# Antibody recognition of a carboxypeptidase regulatory-like domain

The target is a carboxypeptidase regulatory-like domain-containing protein from Sphaerotilaceae.

Target sequence: MELQLLRADGSPAADALVSLSDAPVPMPDLAAVADAAGRVSLELPPLPGRFVFNVWLDGRSHELPCHLATPVDRLVLRLPG

Starting antibody Fv, numbered sequentially along each chain: VH: EVQLVESGGGLVQPGGSLRLSCAASGFSISDVVIHWVRQAPGKGLEWVGWINPVYGMTDYADSVKGRFTISADTSKNTAYLQMNSLRAEDTAVYYCAREIKSVWYWGQGTLVTVSS VL: DIQMTQSPSSLSASVGDRVTITCRASQDIFSFFAWYQQKPGKAPKLLIYSASKLNSGVPSRFSGSGSGTDFTLTISSLQPEDFATYYCQQNFRSPKTFGQGTKVEIK

Folding the sequences together gives this model.
Amino acid sequence: MELQLLRADGSPAADALVSLSDAPVPMPDLAAVADAAGRVSLELPPLPGRFVFNVWLDGRSHELPCHLATPVDRLVLRLPG
Amino acid sequence: EVQLVESGGGLVQPGGSLRLSCAASGFSISDVVIHWVRQAPGKGLEWVGWINPVYGMTDYADSVKGRFTISADTSKNTAYLQMNSLRAEDTAVYYCAREIKSVWYWGQGTLVTVSS
Amino acid sequence: DIQMTQSPSSLSASVGDRVTITCRASQDIFSFFAWYQQKPGKAPKLLIYSASKLNSGVPSRFSGSGSGTDFTLTISSLQPEDFATYYCQQNFRSPKTFGQGTKVEIK
Repeated sequence: MELQLLRADGSPAADALVSLSDAPVPMPDLAAVADAAGRVSLELPPLPGRFVFNVWLDGRSHELPCHLATPVDRLVLRLPG
Repeated sequence: EVQLVESGGGLVQPGGSLRLSCAASGFSISDVVIHWVRQAPGKGLEWVGWINPVYGMTDYADSVKGRFTISADTSKNTAYLQMNSLRAEDTAVYYCAREIKSVWYWGQGTLVTVSS
Repeated sequence: DIQMTQSPSSLSASVGDRVTITCRASQDIFSFFAWYQQKPGKAPKLLIYSASKLNSGVPSRFSGSGSGTDFTLTISSLQPEDFATYYCQQNFRSPKTFGQGTKVEIK
């Protein structure tokens, strides 16, 4: 699954650290650093349900819950302002 | 009492096959990730691979990819390591470990010896 | 693959000494890092996870510090039962990799 990370203003969240803190099934630690376009790829289970991402950017940590009704190939996450 | 018990180790000739078991008690493997890690005699630790037992999602170290297969049977609360095309360098104590949110708990290991 | 390099390879110390062991990752692993203790004939035992969090049941004389690429395990007052080999591990990416180990011997 590809994640597109955006800052509150809609610009790419480049260099953000993303980790998976919860998923519909138990998962090992998964983390990656977003590229200049704010994109990161994680090997997530292709399952519906609740996912929770932790995003660290600019010295701040954000917890982003996401509920997927169906499996998706790409997910957009927007950080709060 | 939380416990992981590895079994199925032994002596096998090069090119042979062996299947290890990792029997869990005191918790459900449906709630955890299972890792396999090996340690050659007198050497350090080498990660072999992991499985999510519910979905069957796996990953492997390059040194064993294509030769080893990790599987699980949640109804038996047991994970497995199928080892094919065994080589002398596969000789090691094989551990299984559960991971819950970065916390690993290990079994006591089972010895596999690959020798002519 | 992320290489984990421990220092020293071995050390000798007396009961009551402060002992430090260091580990360096070949790339930034943030705090996805653990310390393990292994005694002869036994499985590894988790001491520290997430770089600095003490595992349940581990004595408070053990502490971990660091983030990024440089990590330290400290034993504030060495006890006779702390004779063991210690391993660091990165838990950031597959393959999960371990340091080569540090053998701690009691004088």

All structures and binding effects here are computed rather than measured, and may be mistaken.

## The heavy chain along the target's loops

The first round, heavy D31S, leaves predicted binding about the same. Both Asp and Ser only graze target Pro26, so this position seems to contribute little. Heavy Val54 and Glu99 lose their packing on target Val25 and Pro28, respectively, without evident cost. The starting design remains the current lead.

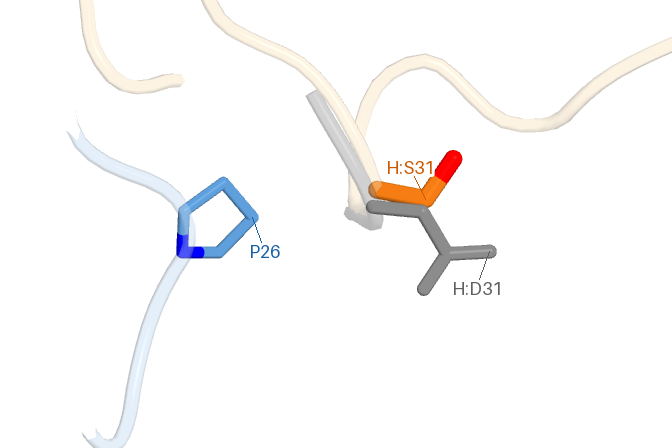
Heavy D31S beside target Pro26, with the old side chain in gray, the new in orange and target residues in blue. Only one of the repeated predictions is pictured each time, with dashes for its possible hydrogen bonds; a bond that most other predictions lack is treated as absent in the text.

With heavy M57A, the antibody is predicted to bind far worse. Met57, in CDR-H2, lies against target Met27, Glu43, Leu44 and Pro45, while the Ala variant has no reliably modelled complex. A long, flexible side chain can bridge these separate loop segments, which a methyl group probably cannot. Met57 stays.

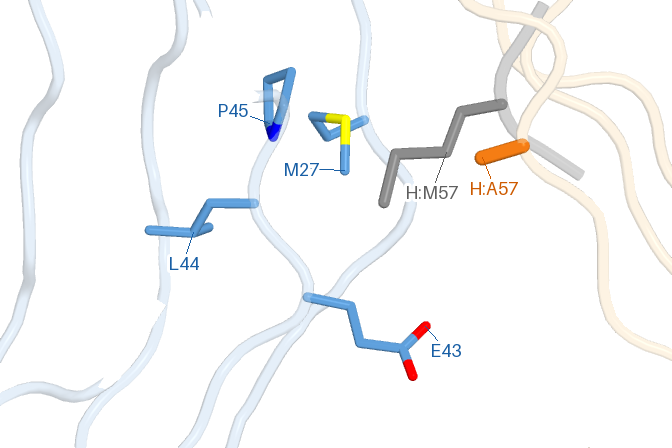
Heavy M57A with target Met27, Glu43, Leu44 and Pro45.

## The light chain around target Asp29 and Ala31

Light K96R makes no appreciable difference to predicted binding. Lys96 in CDR-L3 only brushes target Asp29, whereas Arg hydrogen-bonds to its backbone. However, light Asn91 stops packing on that same aspartate, so gain and loss may cancel. The change is not kept.

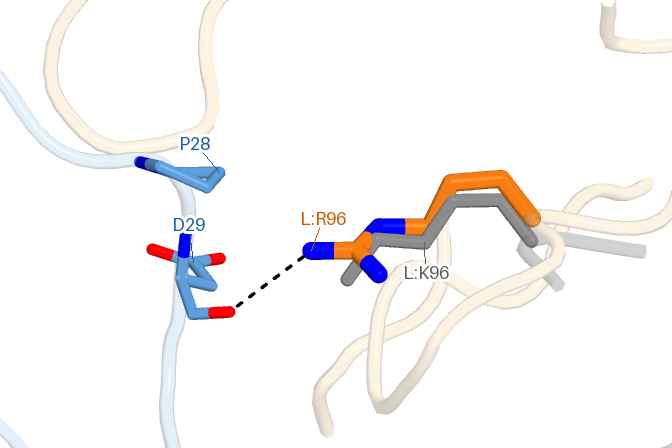
Light K96R with target Pro28 and Asp29.

Light F92W gives a much poorer predicted binder. Phe92 rests on target Ala31, in a strand, and with Trp the model cannot place the antibody with confidence. The larger indole may not fit against this surface, though there are no contacts to confirm that. Phe92 is retained.

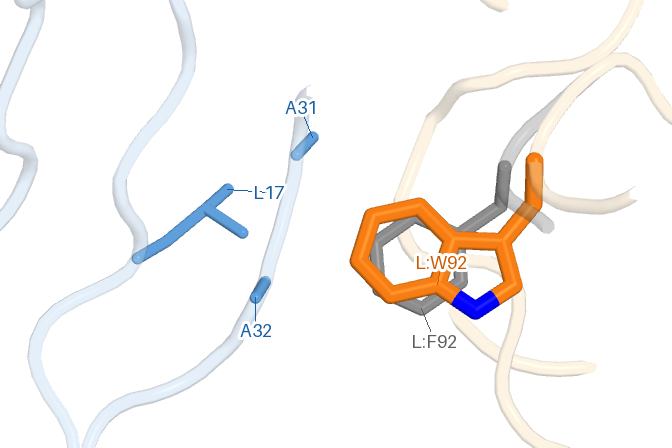
Light F92W with target Leu17, Ala31 and Ala32.

The next round, light N91R, is expected to help greatly. Asn91 packs against target Asp29 and hydrogen-bonds to it; Arg keeps the packing and forms a salt bridge. Heavy Glu99 also gains a hydrogen bond to the Asp29 backbone, and light Phe32 reaches target Leu17. A positive charge plausibly suits this spot because it both pairs with Asp29 and offsets the like charge of nearby Glu99. This design becomes the current lead.

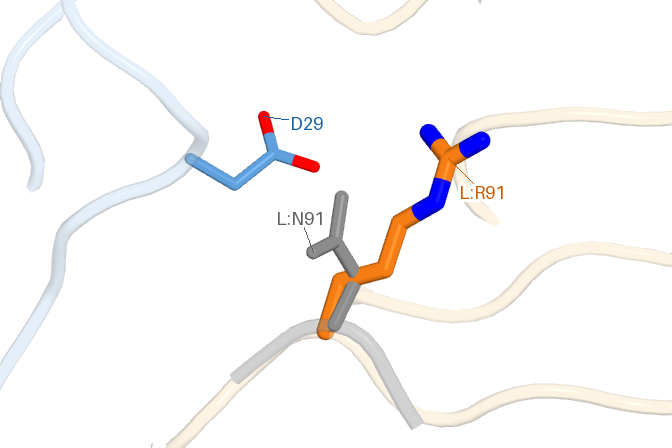
Light N91R with target Asp29.

After light F32M, the antibody is less likely to bind, by the model. The Phe32 ring in CDR-L1 covers target Leu17, Ser19, Asp29 and Ala31. Met holds Asp29 and Ala31 but lets go of Leu17 and Ser19, so with these neighbors the slimmer side chain appears to leave part of the strand surface uncovered. The current lead stands.

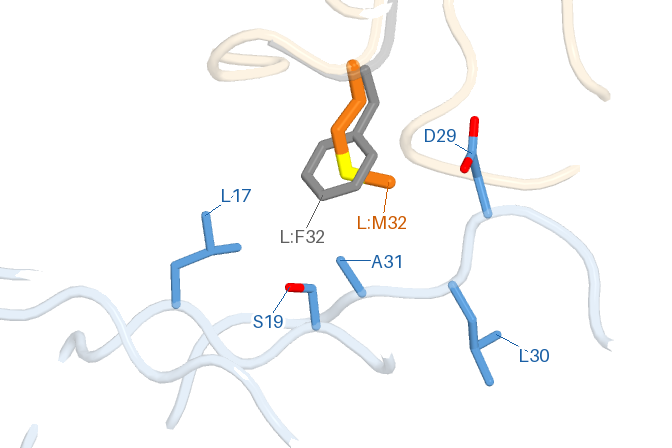
Light F32M with target Leu17, Ser19, Asp29, Leu30 and Ala31.

## The proline-rich loop and the interface rim

Heavy V33L is predicted to hurt binding badly. Leu touches the same target residues as Val33 in CDR-H1, namely Pro26, Met27 and Pro28. The losses are nearby: heavy Asn52, Met57 and Glu99 come away from target Val25, Leu44 and Pro28, respectively. The longer side chain may prop the surfaces apart, and Val33 stays.

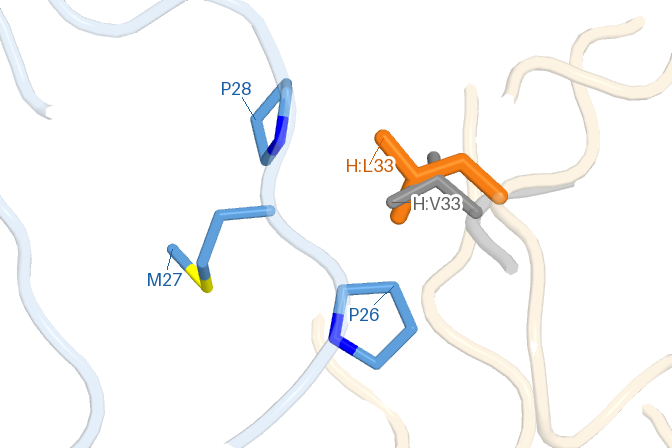
Heavy V33L with target Pro26, Met27 and Pro28.

Light R93Q yields a better predicted binder. Neither Arg nor Gln at this CDR-L3 position touches the target consistently, so the contacts do not explain the gain. Gln93 joins Arg91 in the current lead.

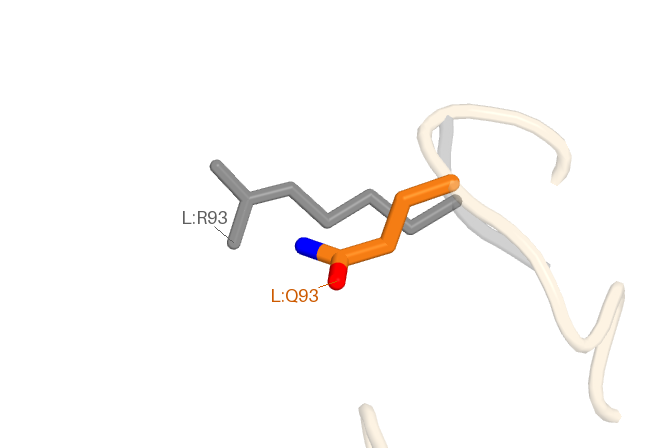
Light R93Q, with no target residue near enough to be drawn.

Together, heavy V33Q/E99D make the antibody far less likely to bind, by the model. Val33 lies on the target stretch from Pro26 to Pro28, while Glu99 in CDR-H3 packs on Pro28 and hydrogen-bonds to the Asp29 backbone. The variant has no dependable modelled complex. Gln brings a longer, polar group to a nonpolar loop, and Asp may fall short of the backbone, but the two effects cannot be separated. Neither change is kept.

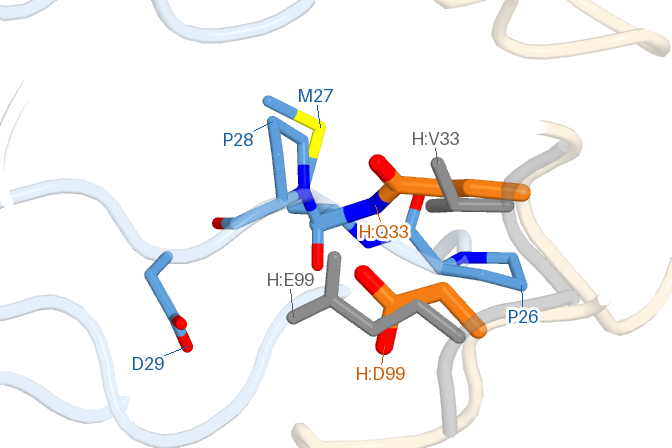
Heavy V33Q/E99D with target Pro26, Met27, Pro28 and Asp29.

Heavy N52D with light R91N is predicted to bind much worse. Asp52 still touches target Val25 but lacks the amide donor of Asn, and the hydrogen bond to the Pro26 backbone disappears. Asn91 trades the salt bridge to target Asp29 for a hydrogen bond.

Elsewhere, heavy Val54 gains target Pro26, but heavy Glu99 loses its bond to the Asp29 backbone, heavy Lys101 its salt bridge to Asp22, and light Phe92 its contact with Ala32. Undoing N91R could account for much of the decline, so the cost of Asp52 is uncertain. Both changes are dropped.

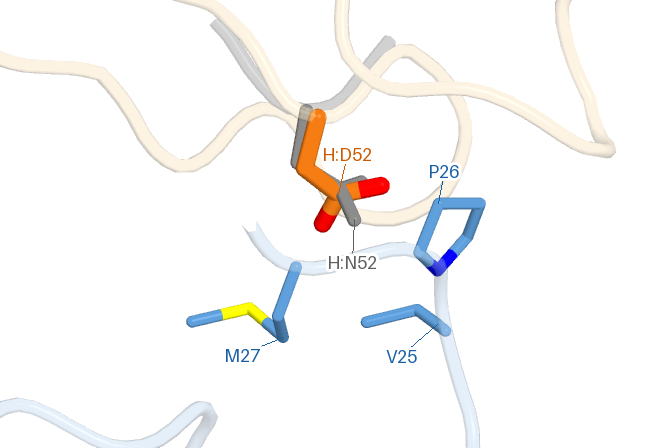
Heavy N52D with target Val25, Pro26 and Met27.

## The strand surface around target Leu17

The pair light F30L/F32M is expected to help. Light Phe30 packs on target Leu17 and Val33, whereas Leu lies against Leu17 and Trp56. Light Met32 gives up Leu17 but contacts target Ser19, Asp29, Leu30 and Ala31. Light Asp28 now meets Leu17, and light Phe92 gains both packing on Val33 and a backbone-to-backbone hydrogen bond with Ala31. Heavy Asn52, Tyr55 and Met57 lose touch with target Val25, Pro46 and Glu43, respectively.

Since F32M alone is predicted to hurt, its effect may depend on its neighbor, with the two smaller side chains letting the light chain settle against the strands. F30L is never tried alone, so the credit belongs to the pair. Both changes enter the current lead.

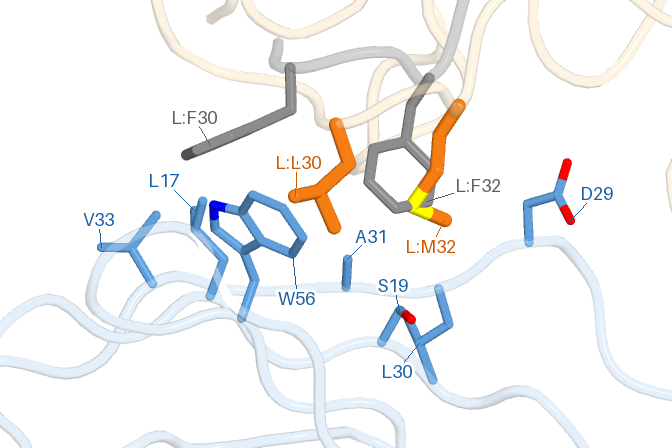
Light F30L/F32M with target Leu17, Ser19, Asp29, Leu30, Ala31, Val33 and Trp56.

Light L30G is a poorer predicted binder. In place of Leu's packing on target Leu17 and Trp56, Gly makes only a glancing contact with Leu17, and light Asp28 loses its hold on that residue too. The hydrophobic patch seems to need a side chain to cover it, so light Leu30 stays.

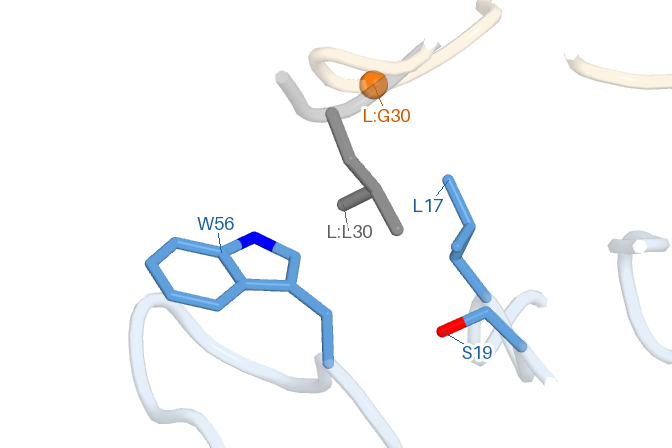
Light L30G with target Leu17, Ser19 and Trp56.

## Polar side chains and the CDR-L1 edge

Predicted binding holds roughly level with heavy N52T and light Q93K. The Thr hydroxyl preserves the hydrogen bond that Asn52 makes to the target Pro26 backbone, and Lys93, like Gln, only skims target Ala31. Heavy Val54 picks up target Val25, and heavy Tyr55 picks up Pro45 and Pro46, without clear benefit. Because Lys is tolerated in this pair, loss of positive charge is a doubtful explanation for the gain from R93Q. The current lead is unchanged.

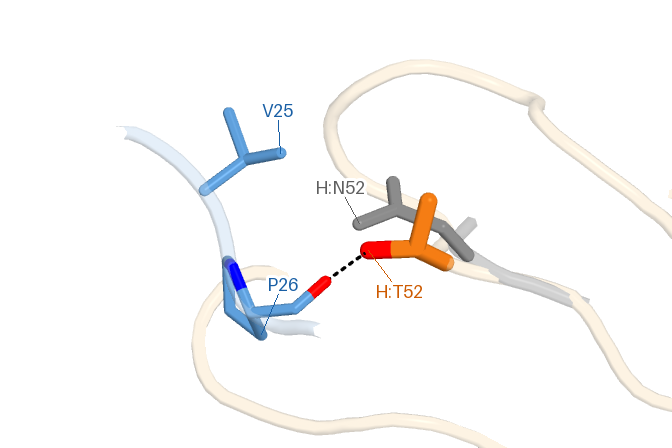
Heavy N52T with target Val25 and Pro26.

The model makes binding far less likely with light F92H. Phe92 by now spans target Leu17, Ala31, Ala32 and Val33. His keeps the alanines and the backbone hydrogen bond to Ala31, but loses Leu17 and Val33. Taken with the Trp result, this suggests a site that needs both the size and the nonpolar character of a phenyl ring. Phe92 remains.

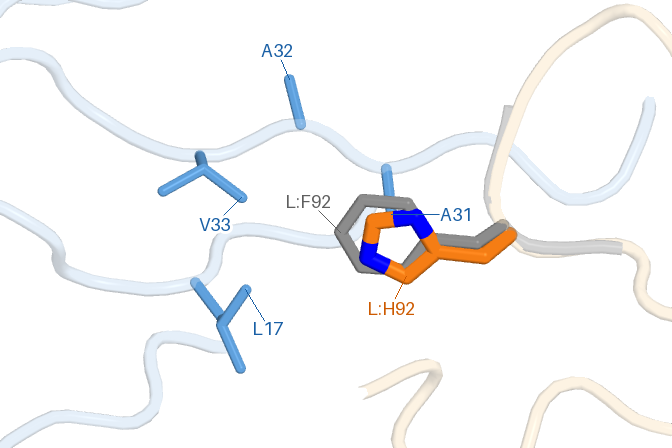
Light F92H with target Leu17, Ala31, Ala32 and Val33.

Light D28H is expected neither to help nor to hurt. Asp28 packs on target Leu17, and His extends the contact to Trp56. Extra contact at this edge of CDR-L1 apparently adds little, and the change is set aside.

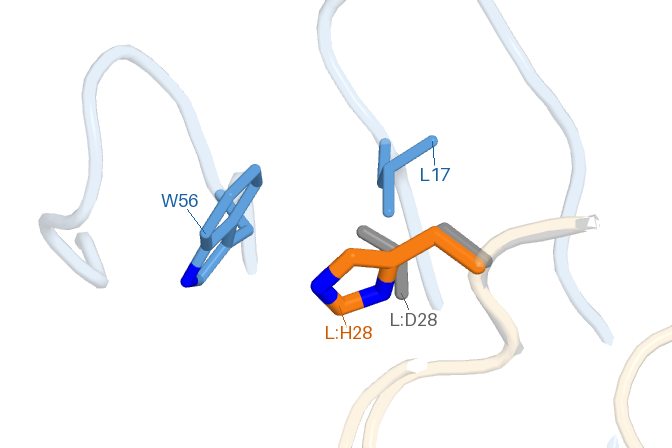
Light D28H with target Leu17 and Trp56.

With light L30S, the design is predicted to bind worse. Ser only grazes target Leu17 and Trp56, where Leu packs against both. As with Gly, the likely cause is lost hydrophobic coverage, which a small hydroxyl-bearing side chain cannot supply. Light Leu30 is kept.

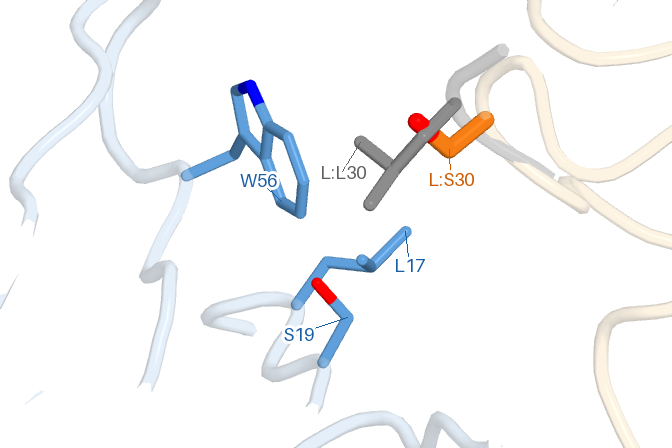
Light L30S with target Leu17, Ser19 and Trp56.

## The assembled interface

The best design overall carries light F30L/F32M/N91R/R93Q and an unchanged heavy chain. It is predicted to bind far better than the starting antibody, and its interface is modelled with confidence.

Final sequences: VH: EVQLVESGGGLVQPGGSLRLSCAASGFSISDVVIHWVRQAPGKGLEWVGWINPVYGMTDYADSVKGRFTISADTSKNTAYLQMNSLRAEDTAVYYCAREIKSVWYWGQGTLVTVSS VL: DIQMTQSPSSLSASVGDRVTITCRASQDILSMFAWYQQKPGKAPKLLIYSASKLNSGVPSRFSGSGSGTDFTLTISSLQPEDFATYYCQQRFQSPKTFGQGTKVEIK

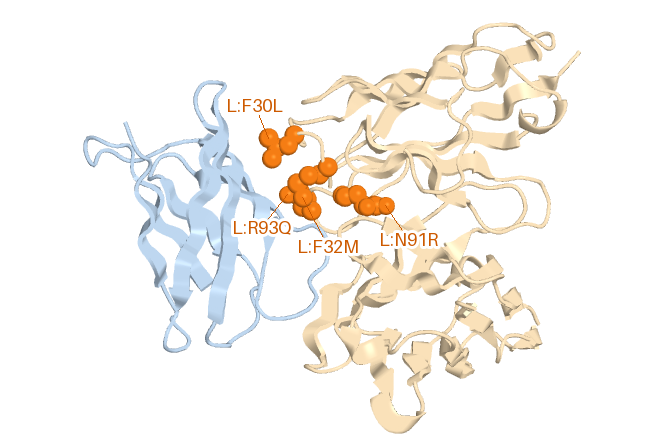
The whole final complex, with the target in pale blue, the antibody in pale orange and side chains that differ from the start as orange spheres.

The predictions favor a positive partner for target Asp29, supplied by light Arg91 and supported by hydrogen bonds from heavy Glu99, heavy Ser102 and light Lys96. On the target's strands they favor nonpolar side chains of well-matched size: light Phe92 across Leu17 and Ala31 to Val33, and light Leu30 on Leu17 and Trp56, paired with light Met32. Light Gln93 is preferred to Arg, for unclear reasons.

Along the target's loops, the model prefers compact heavy Val33 against Pro26 to Pro28, and long heavy Met57 bridging Met27, Leu44 and Pro45. A hydrogen-bond donor at heavy 52, Asn or perhaps Thr, appears to suit the Pro26 backbone.

The predictions argue against lengthening heavy 33, cutting back heavy 57 or light 30 to a tiny residue, putting Trp or His at light 92, introducing light Met32 while Phe30 remains, and giving up the salt bridge to target Asp29.